# Fitting a Two-Helix Binder to a Mixed Surface on RsmD

## The problem this surface poses

The target is ribosomal RNA small subunit methyltransferase D (RsmD) from Gammaproteobacteria, an enzyme that methylates ribosomal RNA. The site combines oily side chains, exposed strand backbone and scattered charges. A binder has to cover the oily parts without burying a charge that has no partner. Everything here, structures and outcomes alike, is computed; nothing has been measured.

Target sequence: MARKTETKLTHAPQHVKIIGGQWRGTKLPVMLKPHLRPTASRTRETLFNWLHASIAGSLCLDMFAGSGVLGFEAVSRGARAATLIDNDAQVVAQLRQQAARLNTEAITIMHMNAVQYLSQTQLQYDTIFIDPPFHNHDLAQLLEQLIKSPCLKRNTQIYLEAPSGSLPQQLPVGLDWRRQSQAGAVEYGLLST

Starting binder sequence: EEEEEEEELEKQLRKLIKLYLKYKKKAKKSKDGDDVEVAKDELKVIKLHIEYVIEKIRKFRRR

Folding the sequences together gives this model.
Amino acid sequence: MARKTETKLTHAPQHVKIIGGQWRGTKLPVMLKPHLRPTASRTRETLFNWLHASIAGSLCLDMFAGSGVLGFEAVSRGARAATLIDNDAQVVAQLRQQAARLNTEAITIMHMNAVQYLSQTQLQYDTIFIDPPFHNHDLAQLLEQLIKSPCLKRNTQIYLEAPSGSLPQQLPVGLDWRRQSQAGAVEYGLLST
Amino acid sequence: EEEEEEEELEKQLRKLIKLYLKYKKKAKKSKDGDDVEVAKDELKVIKLHIEYVIEKIRKFRRR
């Protein structure tokens, strides 16, 4: 079972680093799966600069957690708690190992489908991260499902990341762009209620 | 306006406590280990939301 099993992915190991806050410098492993791409370091710096005034003490939802870097970064920078959703059991196991390694009770990992979570949850969040696998989701449909979910409250901020040219042109009523930016092949921004 | 906001936080707290009790019963009654694990994860999240609301109420009362 050791890393010496023969993939030798470790000669250039994939990881992503928490940039700021109490866990600055901590490396989170990134699984080599076709659909898992952690948000770039520069994009995360921009996002958390945008959230600077609001992240402390907030409740965050990371709907497509992956490496967990968005949820872990939020708590590192002072979010009260983050709920990390992923439907892949191996990803969930790794996320739980990382939360345990950091000895934190502020991060909860749930093995669930994100759309199912939106339909079931009765919990509200201040900040929601939406960074789905690019090929598996219709972002406009996802936002329609989000606006109907009880998880939104007044002034919820929603991070959305997508391939360049694929951010929805029309938003559901009740959502407005606050910030948008682009980095290479990726577009991203913050929506708010 | 400030009394209405505190009252709204207290309503939210009552809703969260009811939700917590619901999932606590679900975790006890479930015969499926995966359903128990999901319910326990939900309890952890609900508890964090309860603590969040309690702290907001405390901050209101300190004003």

The binder is a 63-residue minibinder that mostly uses its helix 2. Binder E37 and D41 form salt bridges with target R96, and binder E51 forms one with target R80. Between them, E42 rests on target M110, V45 and I46 on L123, L48 on A81, and H49 on L59, L123 and Y125. Y52 covers L59 and hydrogen-bonds to D126 and K153. From helix 1, L19 sits on Q122. This design is the first baseline.

## The helix 2 face, from A81 to K153

Regarding the target, the L48I+E51G variant is predicted to be about as good a binder as the baseline, which stays in place. On helix 2, I48 still covers target A81 and also reaches R80. G51 has no side chain to pair with R80, so that salt bridge goes. The similar size of leucine and isoleucine may help explain the level result.

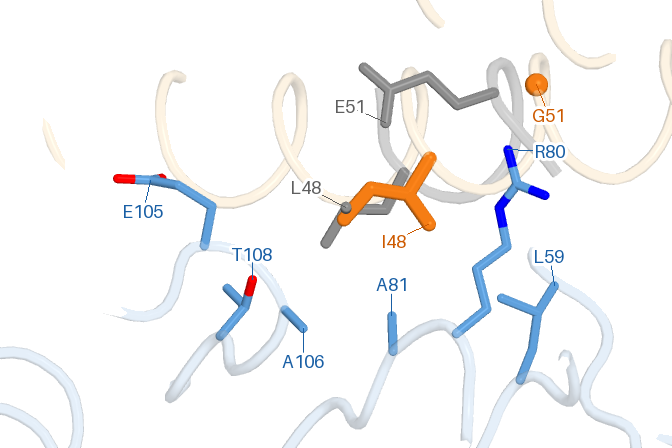
Close-up of L48I+E51G, with the old side chains in gray, the new ones in orange and target residues including R80, A81 and T108 in blue. These views use one predicted model apiece and draw its polar contacts as dashes; the text counts only contacts that most of the models share.

I'd call H49I+Y52V a loser for binding the target, by a wide predicted margin, so the baseline is kept. H49 touches L59, L123 and Y125, while Y52 covers L59 and hydrogen-bonds to D126 and K153. The model finds no reliable placement for the variant, so its new contacts can't be read. One likely factor is that valine's side chain cannot form tyrosine's hydrogen bonds.

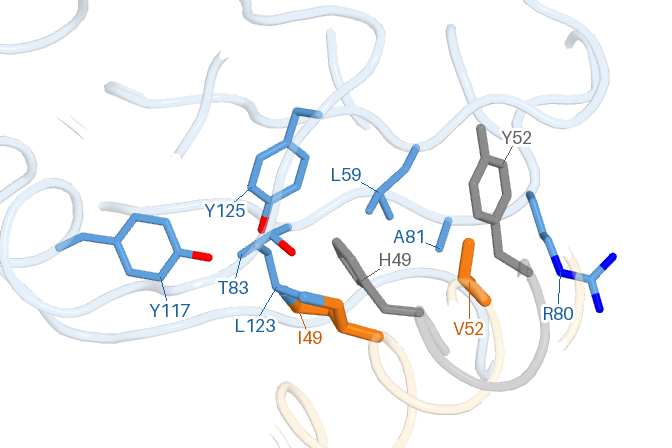
Close-up of H49I+Y52V near target L59, L123 and Y125.

Now, when it comes to L16A+L48W, predicted binding to the target gets much worse, and the baseline doesn't change. L16, on helix 1, only grazes target L123; L48, on helix 2, sits on A81. Again the model can't place the variant with confidence. Tryptophan is far bulkier than leucine and may not fit against A81, but L16A changes too, so the blame can't be assigned.

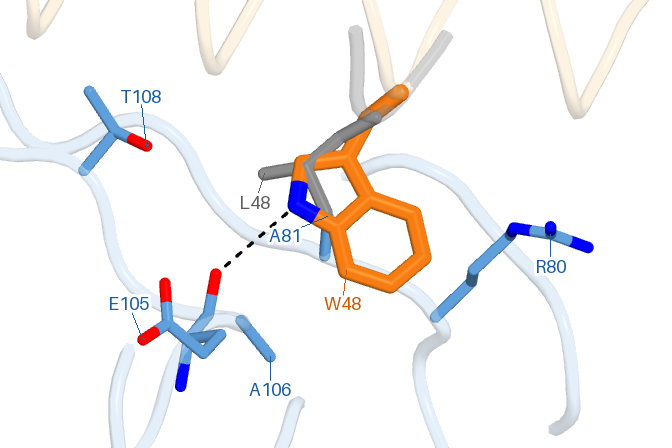
Close-up of L48W beside target R80, A81 and T108.

The outcome of L19H+I46R+E51Q for engagement of the target is a large predicted loss, and the baseline carries on. H19 still rests on Q122, but R46 only brushes Q120, Q122 and L123, where I46 had been firmly against L123. Q51 loses the salt bridge with R80. Elsewhere, L48 lets go of A81 and H49 of Y125. A plausible reason is that arginine brings a charge to a spot where isoleucine met an oily leucine.

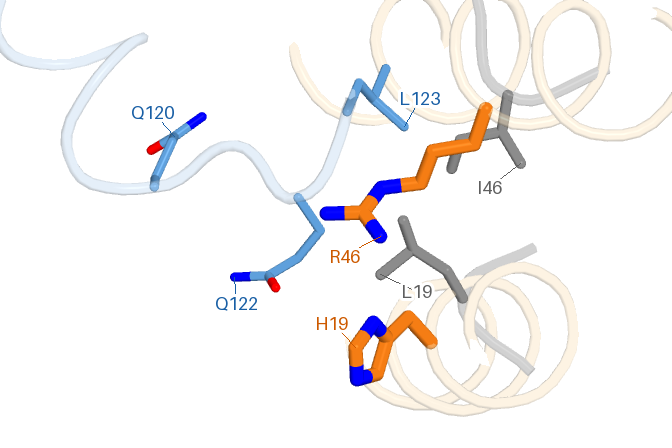
Close-up of L19H+I46R near target Q120, Q122 and L123.

Regarding the target, the L19V+Y52I variant is predicted to be a much worse binder than the baseline, which remains. L19 covers Q122 from helix 1, and Y52 contacts L59, D126 and K153 from helix 2. No dependable pose emerges for the variant. Isoleucine is oily enough for L59 but has no polar group for D126 and K153, which may contribute; the two mutations aren't separated here.

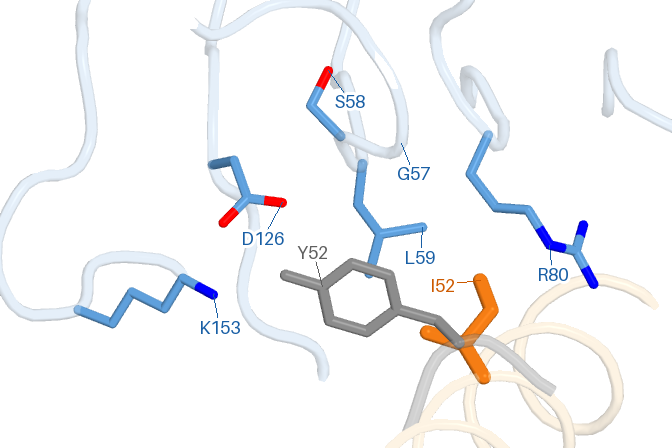
Close-up of Y52I near target L59, D126 and K153.

## The center of helix 2, facing M110

I'd call E42M+F60V a winner for binding the target, as predicted, and it becomes the new baseline. At position 42 on helix 2, both the old glutamate and the new methionine sit on target M110. Methionine is uncharged and oily, so it probably suits that neighbor better. F60 has no steady contact with the target, and neither does V60. Helix 1 also gains a contact between K15 and Q122. The pair is tested together, so M42 can't take all the credit.

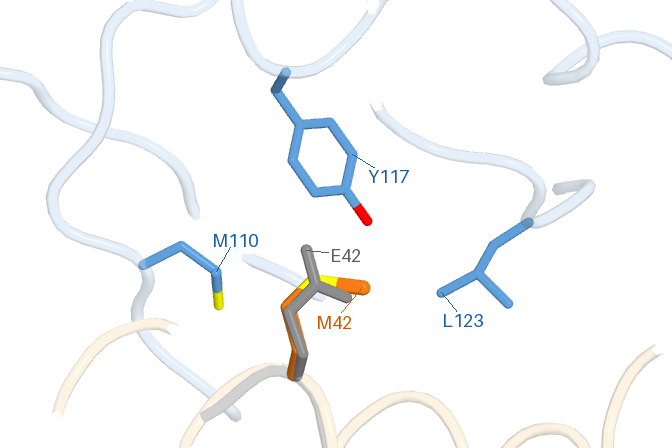
Close-up of E42M near target M110, Y117 and L123.

Now, when it comes to M42G+K44Y+E51S, predicted binding to the target gets much worse, and the E42M+F60V baseline stands. In that baseline M42 covers M110, K44 lightly touches T108, and E51 pairs with R80. The variant has no trustworthy pose. Glycine leaves nothing to cover M110, which is a likely part of the loss, though three positions change at once.

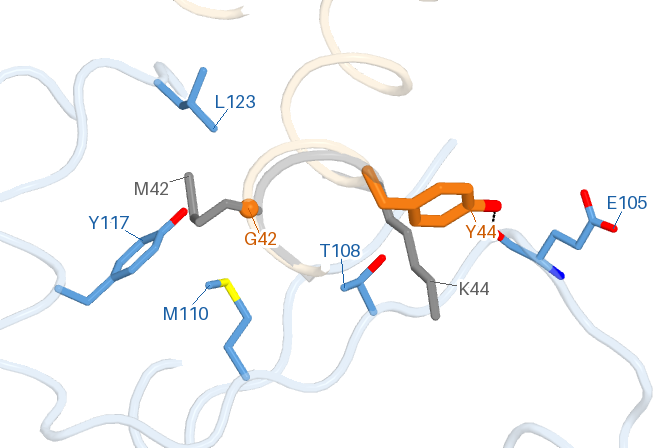
Close-up of M42G+K44Y near target E105, T108 and M110.

The outcome of L19F+M42A for engagement of the target is a predicted loss, so the baseline is unchanged. F19 keeps Q122 and L123 and adds T121. A42, however, hardly reaches M110. K44 gains T108 and V45 gains T83, while K15 loses Q122. Alanine's short side chain probably leaves M110 poorly covered, and the added contacts don't make up the difference.

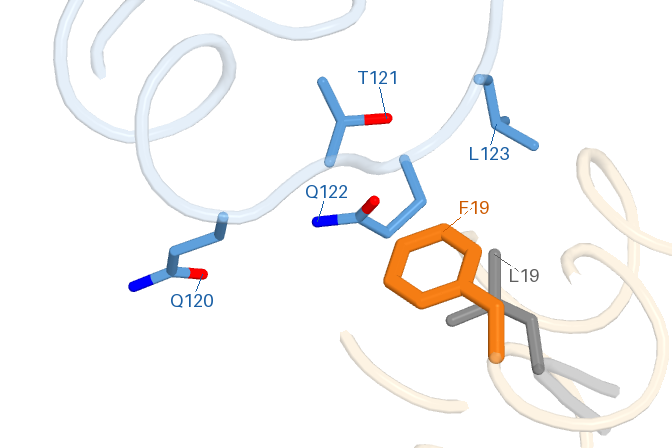
Close-up of L19F near target T121, Q122 and L123.

## The L123 loop and the R80 edge

Regarding the target, the Q12R+V45A+E51N variant is predicted to be about as good a binder as the baseline, which is retained. On helix 1, Q12 hydrogen-bonds to Q124; R12 instead rests on Q124 and hydrogen-bonds to the backbone of Q122. A45 keeps T108 but gives up L123, which M42 now covers. N51 loses the salt bridge with R80, while Y52 moves onto R80. L19 loses L123. Gains and losses may simply offset each other.

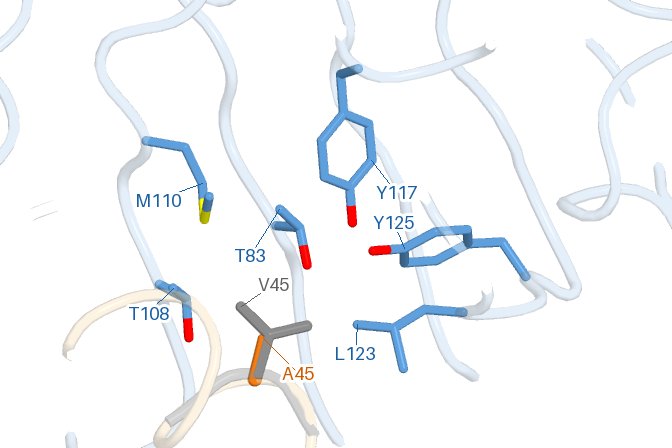
Close-up of V45A near target T108, M110 and L123.

I'd call K15N+L19V+E51Q neutral for binding the target, on the prediction, and the baseline holds. On helix 1, N15 barely meets Q122, and V19 keeps Q122 but loses L123. On helix 2, Q51 replaces the salt bridge to R80 with a hydrogen bond. M42 adds Y117 and L123, and Y52 adds R80. Glutamine's polarity plausibly softens the loss of charge at position 51.

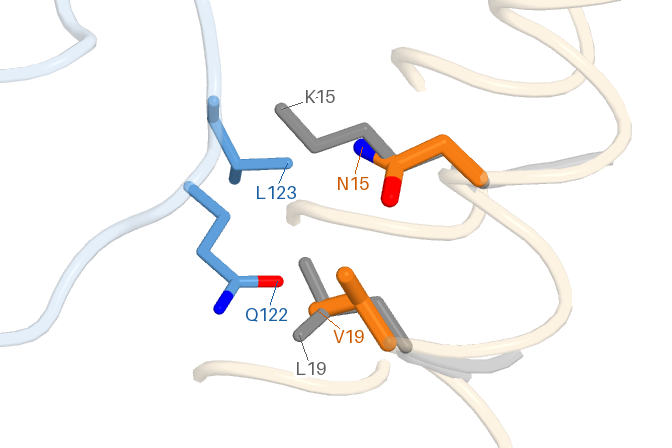
Close-up of K15N+L19V near target Q122 and L123.

Now, when it comes to L48Q+E51A+Y52F, predicted binding to the target gets worse, and the baseline stays. Q48 keeps A81 and gains hydrogen bonds to T108 and the backbone of E105. A51 loses the salt bridge with R80. F52 covers L59 and R80 but drops D126 and K153. Phenylalanine is tyrosine without the hydroxyl, so those lost hydrogen bonds are a reasonable suspect.

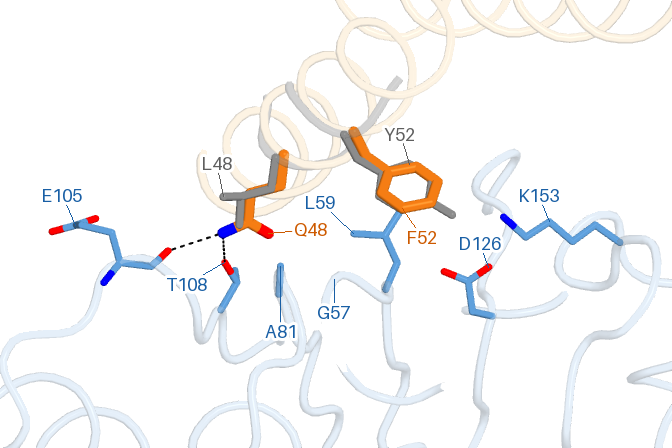
Close-up of L48Q+Y52F near target L59, T108, D126 and K153.

The outcome of V45F+E51D for engagement of the target is a large predicted loss, and the baseline is not replaced. V45 lies between T108 and L123, and E51 pairs with R80. With both changed, the model can't settle on a pose. Phenylalanine may be too large for position 45, but the contacts can't confirm it.

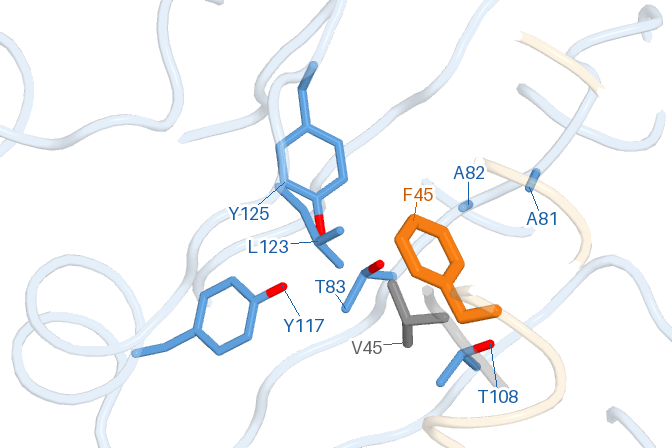
Close-up of V45F near target T83, T108 and L123.

## From the R96 end to the Y125 end

Regarding the target, the Y23F+D41Y+I46A variant is predicted to be a much worse binder than the baseline, which persists. F23, on helix 1, grazes Q120 just as Y23 did. Y41 touches R96, T108 and M110 but loses D41's salt bridge with R96. A46 scarcely reaches L123. Q12, L16 and M42 all gain contacts, and K15 loses Q122. Trading a negative charge for a neutral ring opposite an arginine is a likely cost.

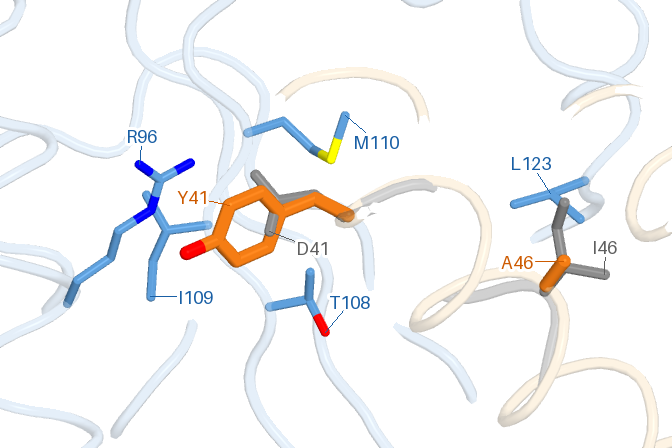
Close-up of D41Y+I46A near target R96, M110 and L123.

I'd call D34Y+V45A+I46T a winner for binding the target, as predicted, and it replaces the baseline, keeping M42 and V60. D34, on helix 2, has no steady contact; Y34 rests on H111 and hydrogen-bonds to its backbone. A45 keeps T108 but loses L123, and T46 only skims L123. M42 now covers L123, while K44 meets E105 and hydrogen-bonds to the backbone of I107. The new tyrosine contacts probably help, though no variant isolates them.

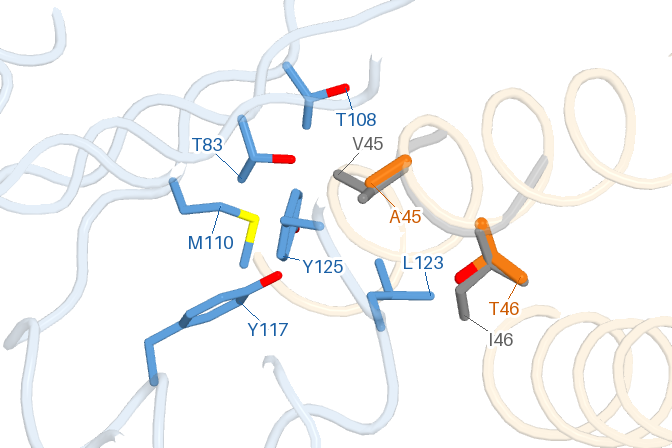
Close-up of V45A+I46T near target T108, M110 and L123.

Now, when it comes to K44H+H49R+Y52V, predicted binding to the target gets much worse, leaving the newer baseline in place. H44 still touches E105 but loses K44's salt bridge with it. R49 keeps all of H49's contacts: L59, L123, Y125 and the backbone of Q124. V52 retains only R80, losing L59, D126 and K153. The smaller, nonpolar valine probably accounts for some of the damage.

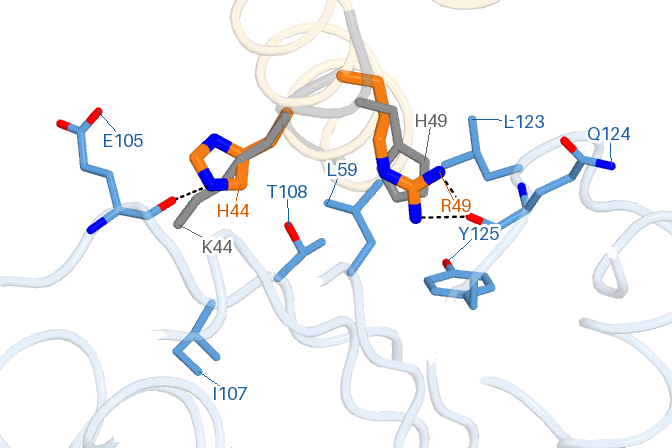
Close-up of K44H+H49R near target E105, T108, L123 and Y125.

The outcome of E37D+D41P+E51D for engagement of the target is a predicted loss, so the baseline survives. D37 moves from R96 to H111, and P41 keeps M110 but can't pair with R96. D51 barely touches R80, and Y34 loses H111. With both salt bridges to R96 gone, that arginine is left without its charged partners, a likely reason for the drop.

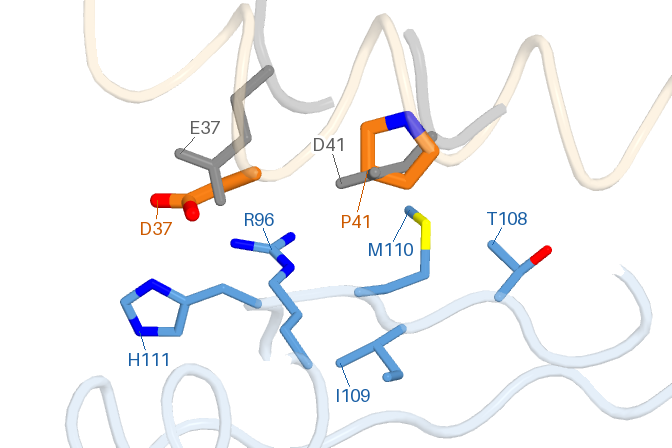
Close-up of E37D+D41P near target R96, M110 and H111.

## The best design

The best design overall is the last baseline. It carries D34Y+E42M+V45A+I46T+F60V and is predicted to bind better than the starting design, with a confidently modeled interface.

Final binder sequence: EEEEEEEELEKQLRKLIKLYLKYKKKAKKSKDGYDVEVAKDMLKATKLHIEYVIEKIRKVRRR

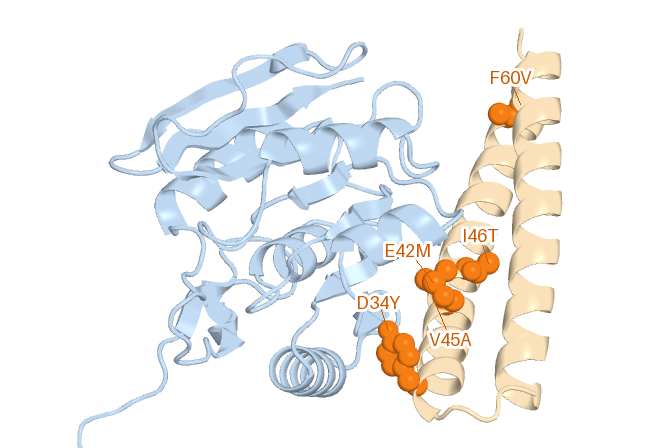
The whole final complex, with the target in pale blue, the binder in pale orange and the side chains that differ from the start as orange spheres.

## What this target wants from a binder

The predictions favor a helix 2 that matches the surface stretch by stretch. Near R96, they favor acids at binder positions 37 and 41; both variants that change D41 fall, though other mutations accompany them. Opposite M110, a long oily side chain such as M42 looks best, and the variants with glycine or alanine there do worse. Y34 appears useful beside H111, but it arrives with two other mutations.

Small residues are accepted at 45 and 46, as A45 and T46 show, whereas the variants with F45 or R46 drop sharply. K44 suits E105, and both variants that replace it fail. At 48, leucine or isoleucine seems safe; the tryptophan and glutamine variants lose ground.

Y52 is the most consistent signal: every variant that replaces it is predicted to bind worse, always with other mutations present. An aromatic ring covers L59, but F52 suggests that the hydroxyl matters too. H49 changes only alongside Y52, so its own value stays open.

The salt bridge from E51 to R80 looks less critical, since variants with G51, N51 or Q51 can hold level. L19 is also uncertain: valine appears in one level variant and one that falls far. What to avoid, on these predictions, is bulk at 45 or 48, a positive charge at 46, and the loss of acids facing R96.